Target, a DUF4286 domain-containing protein from Mycobacteriaceae: MARGIIYLETRPVSPDRVDEYHKWYNDIHLAEICSVDGIVSARRFAPTDGEGPFIAIYELECDDLDAVVDRLGELGRSGKMSSLELLDMQTPPIPKVYREIGSYQK

Starting binder, a nanobody: EVQLVESGGGLVKPGGSLRLSCAASGFTVSYAMMAWFRQAPGKEREFVSAIQIFGMWFYVDSVKGRFTISRDNAKNSLYLQMNSLRAEDTAVYYCAAVDAFSSPSNEFEYWGQGTLVTVSS

The two are predicted to dock like this:
């Protein structure tokens, strides 16, 4: 069992659609991504001053993290994902995959 | 060594079509975000289209319905099918990549040398 995350920074398409962007992301998009086997949860973060970029962290638990990426590719090609029209594409989102190399629980 | 090599540019009349190719070596295209950018003379480089490791496609509004990005994992290559070309599509087109597993930055890490597309009567 390997653990890791997918880290992603996104921005809303425009300042006047920020509320739509957060609502779509929280209510629809996170669930779509987490439907993939090996993605067990997701959390989103704003800078403390409220201005983006906004961070999404997807928690991964899988024997092979490459397999999660392959399944995400299949989901994307499926045509089942909601529209990404609310994302700023002039700074296109770039996902990164990290393997867990340490942890601490209080 | 990572390399990105674009091909398929040329001169075409308005309304015509071209297919751009980007051959990648030194990494696996299915584990990278791959993109096309373009730069017209005297303008800033602009995003055209991308395909993420999630298999999702992104397009700037001005090319939607006309351009199609695709990826061939067996040939380790990225493509851009450009239809209904217009004079404003004239630019040098660049292939770009960032590996999802290795890169610490939130920027495209690898760039090709570009291929020129000229749309003119």
């Amino acid at each position: 069992m390997a653990r890791g995350i997918i880290y992603l920074e996104t921005r809303p398409v425009s300042p006047d659609r920020v509320d739509e962007y957060h609502k779509w992301y929280n209510d629809i998009h996170l669930a779509e991504i987490c439907s993939v086997d090996g993605i067990v949860s997701a959390r989103r973060f704003a800078p403390t001053d409220g201005e983006g970029p906004f961070i999404a962290i997807y928690e991964l638990e899988c024997d092979d993290l490459d397999a999660v990426v392959d399944r995400l590719g299949e989901l994307g090609r499926s045509g089942k994902m909601s529209s990404l029209e609310l994302l700023d594409m002039q700074t296109p989102p770039i996902p990164k995959v990290y393997r867990e190399i340490g942890s601490y629980q209080k | 060594e990572v390399q990105l090599v674009e091909s398929g540019g040329g001169l075409v009349k308005p309304g015509g079509s071209l297919r751009l190719s980007c051959a990648a070596s030194g990494f696996t295209v299915s584990y990278a975000m791959m993109a096309w950018f373009r730069q017209a003379p005297g303008k800033e480089r602009e995003f055209v289209s991308a395909i993420q490791i999630f298999g999702m496609w992104f397009y700037v509004d001005s090319v939607k319905g006309r351009f199609t990005i695709s990826r061939d994992n067996a040939k380790n290559s990225l493509y851009l099918q450009m239809n209904s070309l217009r004079a404003e599509d004239t630019a040098v087109y660049y292939c770009a990549a960032v590996d999802a597993f290795s890169s610490p930055s939130n920027e495209f890490e690898y760039w090709g040398q570009g291929t020129l597309v000229t749309v003119s009567s």

The site on the target combines a helical surface that includes Asp66, Val69, Asp70 and Arg77, strand residues such as Lys96 and Val97, and a largely nonpolar loop region from Met81 to Pro95. The nanobody meets it mainly through three loops, CDR1, CDR2 and CDR3. Residues are numbered sequentially along each chain, without an antibody numbering scheme.

All structures and binding effects described here are computed, and none is measured. Each mutant is made from the baseline, the best design so far, and compared with it.

## Mutant 1: M56E

Met56, in CDR2 of the starting binder, rests against target Met81 and Leu84. With glutamate in its place, predicted affinity decreases. The mutant cannot be placed reliably on the target, so its contacts are unknown, but a charged group is probably a poor partner for two nonpolar side chains.

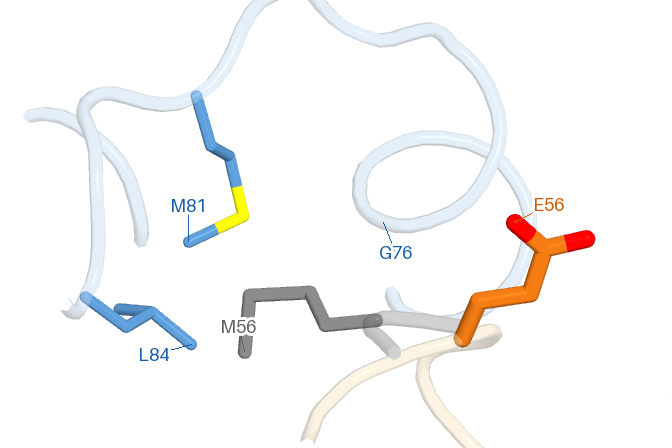
M56E, with the old side chain in gray, the new one in orange, and target Gly76, Met81 and Leu84 in blue. Here and below, any dashes link polar atoms that lie close in one sampled model; the text goes by what most predictions agree on, which may be fewer bonds.

## Mutant 2: M33T

Threonine replaces CDR1 Met33, which touches target Pro92, Pro93 and Ile94. Predicted affinity increases sharply, and this mutant becomes the baseline. Thr33 keeps only the Ile94 contact, while binder Phe58 gains contacts with target Leu87 and Pro93. The shorter side chain may let the target loop settle more closely against CDR2.

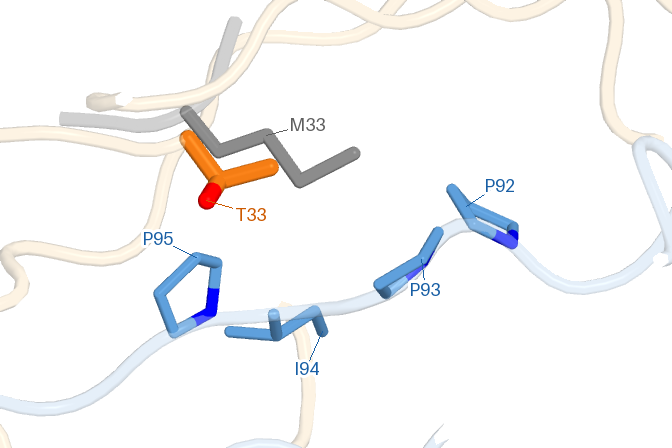
M33T beside target Pro92, Pro93, Ile94 and Pro95.

## Mutant 3: F101T

Phe101 in CDR3 lies against target Asp66, Val69 and Val97. Replacing it with threonine is predicted to impair binding. Thr101 makes no lasting contact and the binder shifts, forming hydrogen bonds elsewhere but separating its Tyr31 from target Asp66 and Val69 and breaking that residue's bond to Asp70. The phenyl ring appears to anchor this side of the interface.

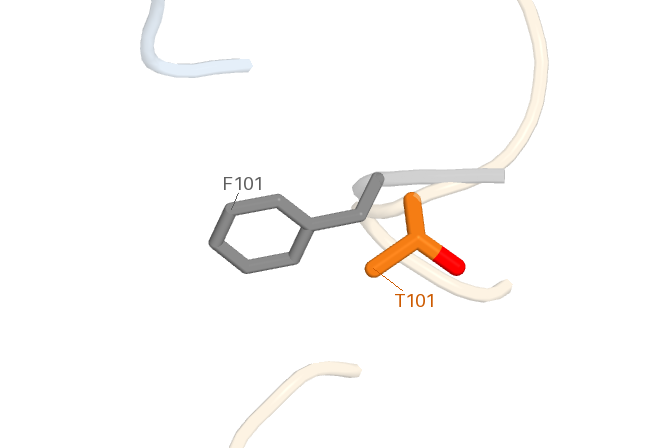
F101T, with the old binder overlaid on the new pose and no target residue near enough to draw.

## Mutant 4: Y59F

This replacement removes the hydroxyl from CDR2 Tyr59, which only grazes target Met89. Predicted affinity is essentially unchanged, and the baseline keeps tyrosine. Phe59 makes the same marginal contact, suggesting that the hydroxyl adds little to the interface.

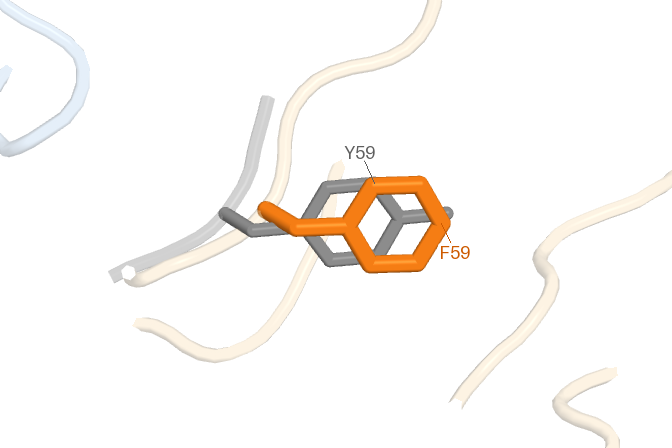
Y59F, with no target residue close enough to show.

## Mutant 5: F101A

Alanine removes the ring with which binder Phe101 meets target Asp66, Val69 and Val97. Predicted affinity decreases steeply. No dependable model of the complex emerges, but the threonine and alanine results together suggest that this patch needs a large nonpolar side chain to cover its valines.

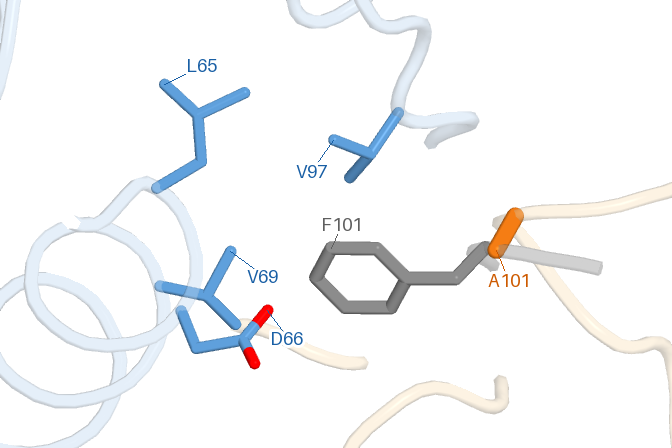
F101A with target Leu65, Asp66, Val69 and Val97.

## Mutant 6: F58L

Phe58 in CDR2 spans target Leu84, Leu87, Met89 and Pro93. Leucine here is predicted to diminish binding. Leu58 reaches only Met89, and binder Thr33 loses target Ile94, although binder Gln52 gains a hydrogen bond to the target backbone at Pro93. Nonpolar character alone seems insufficient where a broad ring can bridge several loop residues.

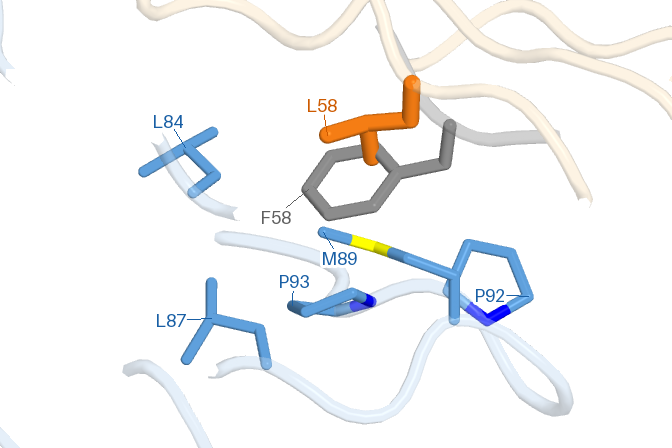
F58L among target Leu84, Leu87, Met89, Pro92 and Pro93.

## Mutant 7: Y31S

Tyr31 in CDR1 sits against target Asp66, Val69 and Asp70 and forms a hydrogen bond with Asp70. When it becomes serine, predicted affinity decreases. Ser31 has no persistent partner, and binder Phe54 and Phe58 lose target Ile33 and Leu87, respectively. Serine retains a hydroxyl but is probably too short to bring it to the helix.

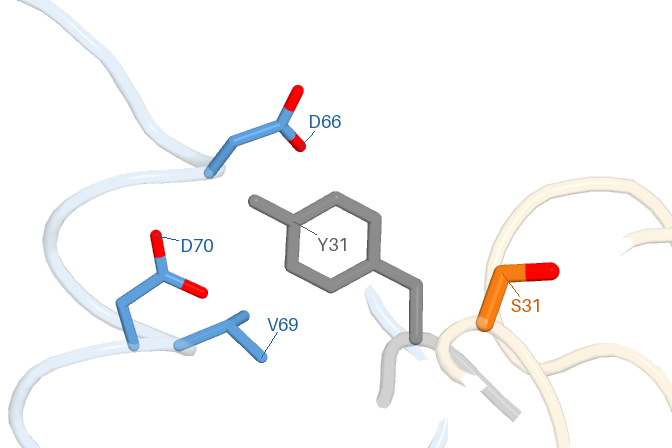
Y31S facing target Asp66, Val69 and Asp70.

## Mutant 8: N106F

Phenylalanine replaces CDR3 Asn106, which in the baseline only brushes target Glu9, Ile94 and Lys96. Predicted affinity stays about level, so the replacement is not kept. The ring meets target Tyr7 and Lys96, while binder Thr33 loses target Ile94. The gain and loss may cancel, or this position may simply contribute little.

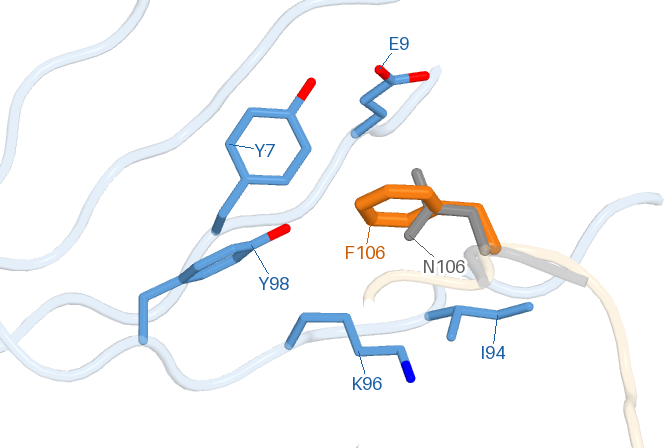
N106F near target Tyr7, Glu9, Ile94, Lys96 and Tyr98.

## Mutant 9: D99Q

Asp99 in CDR3 uses its backbone to form a hydrogen bond with target Lys96. Glutamine at this position is predicted to impair binding. The bond survives and binder Trp57 gains contact with target Arg77, but packing is lost between binder Tyr31 and target Asp70, and between binder Phe58 and target Leu87. The local contacts do not explain the result; aspartate may support the loop's shape or complement the lysine's charge.

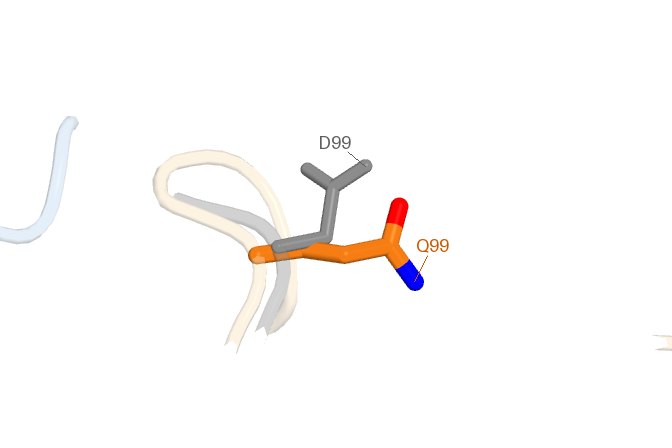
D99Q, with no target residue within drawing range.

## Mutant 10: G55S

Gly55 in CDR2 makes only faint contact with target Gly73 and Gly76. Serine is predicted to boost binding, and G55S joins M33T in the baseline. Ser55 fits against both glycines and forms hydrogen bonds with the target's Gly73 backbone and with Arg77. Glycines leave a helix surface open, which likely suits a small polar side chain.

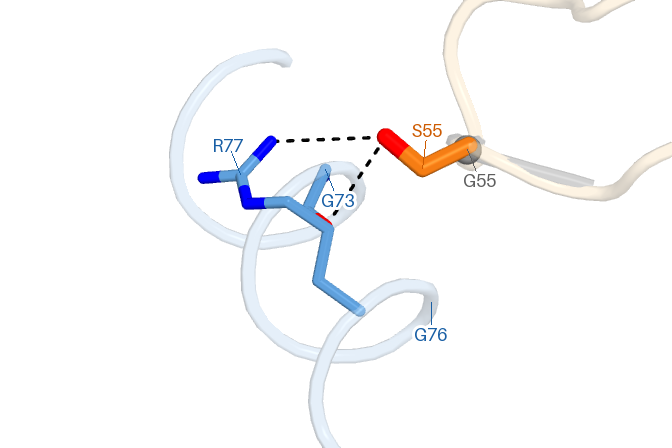
G55S beside target Gly73, Gly76 and Arg77.

## Mutant 11: I53Y

Ile53 in CDR2 contacts target Val69 and Pro95. Exchanging it for tyrosine is predicted to diminish binding greatly. The mutant's position on the target is too uncertain to assign contacts. One plausible cause is that the long, rigid ring cannot fit the space that isoleucine occupies.

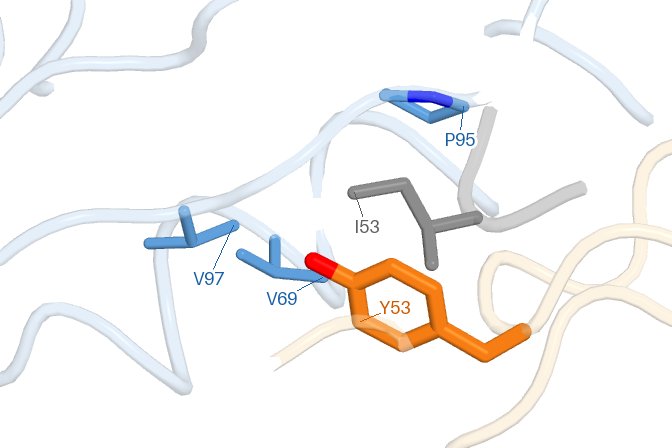
I53Y with target Val69, Pro95 and Val97.

## Mutant 12: W57T

Threonine replaces CDR2 Trp57, which in the current baseline merely skims target Met89. Predicted affinity increases, and the baseline now carries M33T+G55S+W57T. Thr57 has only slight contact with target Leu84 and Met89, but its neighbor Phe58 gains target Pro92. The benefit is probably indirect: removing a bulky ring, or adding a residue that favors an extended backbone, may help seat CDR2.

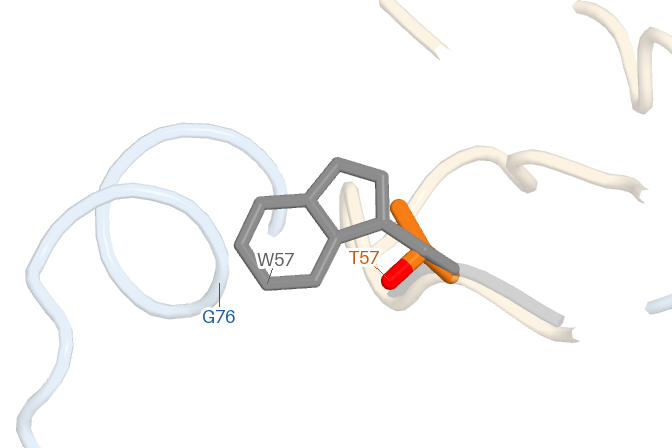
W57T with target Gly76.

## Mutant 13: S55H

Binder Ser55 lies on target Gly73 and Gly76, with hydrogen bonds to the Gly73 backbone and Arg77. With histidine here, predicted affinity decreases. His55 touches Gly76 and Arg77 but makes neither bond. Serine's advantage over both glycine and histidine therefore seems to come from a well-placed hydroxyl.

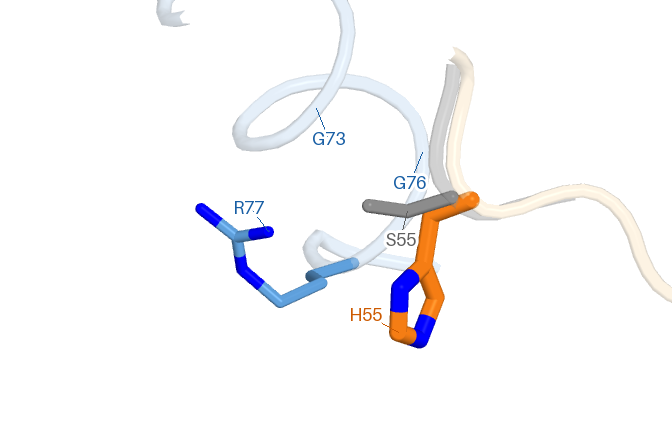
S55H next to target Gly73, Gly76 and Arg77.

## Mutant 14: F54I

Phe54 in CDR2 reaches a nonpolar cluster formed by target Ile6, Ile33, Leu72 and Pro95. The replacement with isoleucine is predicted to impair binding. Ile54 retains only Leu72, and binder Ser55 no longer rests on target Gly73. The shorter side chain probably underfills the cluster, and a new hydrogen bond from binder Gln52 to the target's Pro93 backbone does not appear to compensate.

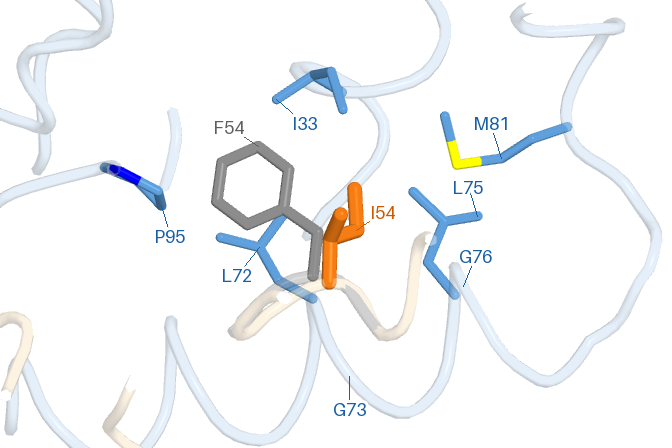
F54I among target residues including Ile33, Leu72, Gly73 and Pro95.

## Mutant 15: Y31H

Histidine takes the place of binder Tyr31, which contacts target Asp66, Val69 and Asp70. Predicted affinity decreases. His31 still touches Asp66 and Val69 and preserves the hydrogen bond to Asp70, but loses the packing against that aspartate. This suggests that the surface of the larger ring matters in addition to the bond.

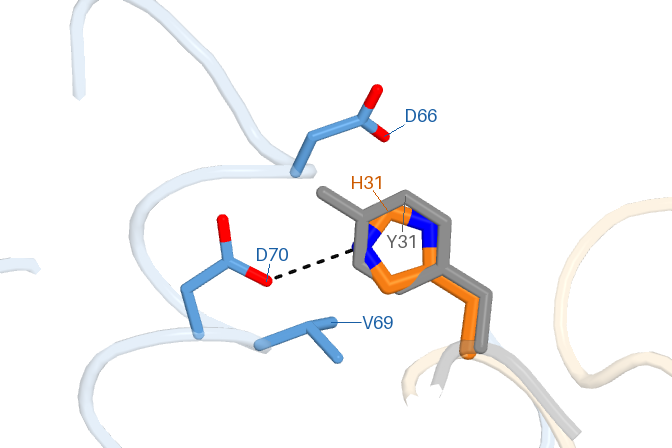
Y31H beside target Asp66, Val69 and Asp70.

## Mutant 16: I53S

Serine replaces binder Ile53, the partner of target Val69 and Pro95. The change is predicted to impair binding severely. Ser53 scarcely reaches either residue, and binder Tyr31 and Phe54 also lose some packing, despite new contacts elsewhere. With tyrosine and serine both faring poorly, this position appears to need a nonpolar side chain of intermediate size.

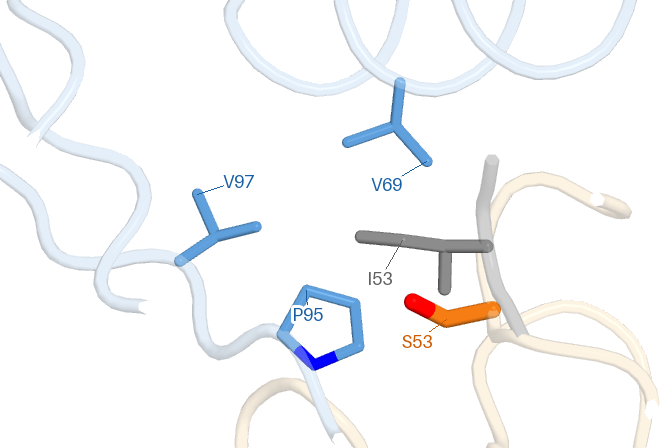
I53S near target Val69, Pro95 and Val97.

## Mutant 17: Y31L

Binder Tyr31, which lies along target Asp66, Val69 and Asp70 and bonds to the last of these, becomes leucine. Predicted affinity decreases greatly. Leu31 touches only Val69, and its side chain cannot form a hydrogen bond. It may fare worse than serine or histidine because it places a purely nonpolar group beside two carboxylates, which need water or polar partners.

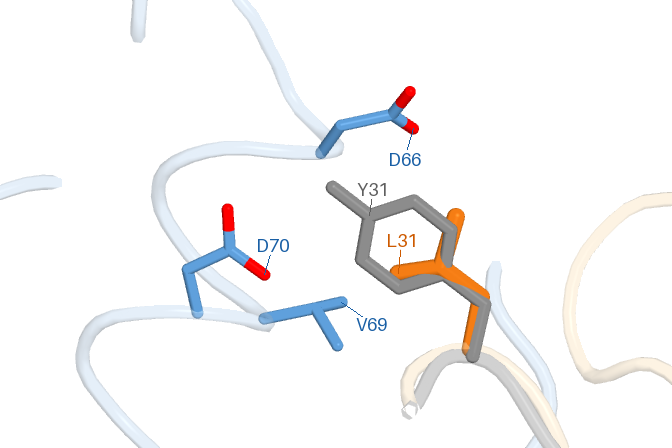
Y31L with target Asp66, Val69 and Asp70.

## The resulting design

The best design overall is M33T+G55S+W57T, with a confidently modelled interface and a predicted affinity far above that of the starting binder.

Its sequence is: EVQLVESGGGLVKPGGSLRLSCAASGFTVSYATMAWFRQAPGKEREFVSAIQIFSMTFYVDSVKGRFTISRDNAKNSLYLQMNSLRAEDTAVYYCAAVDAFSSPSNEFEYWGQGTLVTVSS

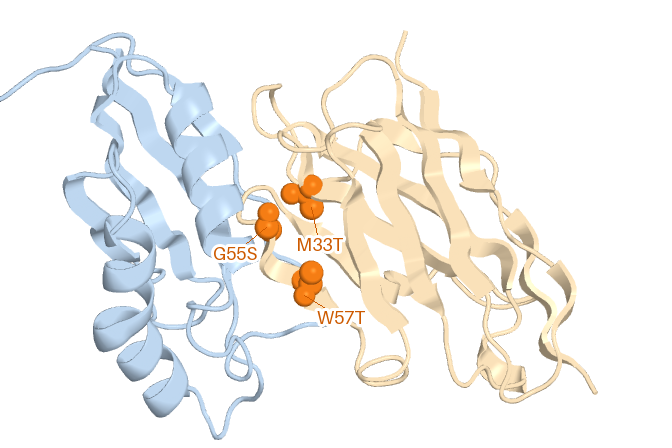
The final complex, with the target in pale blue, the binder in pale orange, and the side chains changed by M33T+G55S+W57T as orange spheres.

The predictions favor a binder that covers this target's nonpolar patches with aromatic rings: Phe54 against target Ile6, Ile33, Leu72 and Pro95, Phe58 across the target loop from Leu84 to Pro93, and Phe101 over target Val69 and Val97. Alongside them, the binder does best with a medium-sized nonpolar Ile53 and an uncharged Met56.

At the target helix, the favored side chains combine close fit with hydrogen bonding, as binder Tyr31 does at target Asp70 and binder Ser55 does at target Gly73 and Arg77. The CDR3 backbone adds bonds to target Lys96 and Val97, and aspartate is preferred to glutamine at binder position 99. At binder positions 33 and 57, compact threonine is preferred to the larger starting residues, possibly because it lets Phe58 engage more fully.

The changes to avoid are shrinking the rings at binder positions 31, 54, 58 and 101, placing a negative charge at 56, enlarging Ser55, and making position 53 either bulky or small and polar. Phenylalanine at the lightly engaged binder positions 59 and 106 brings no predicted gain.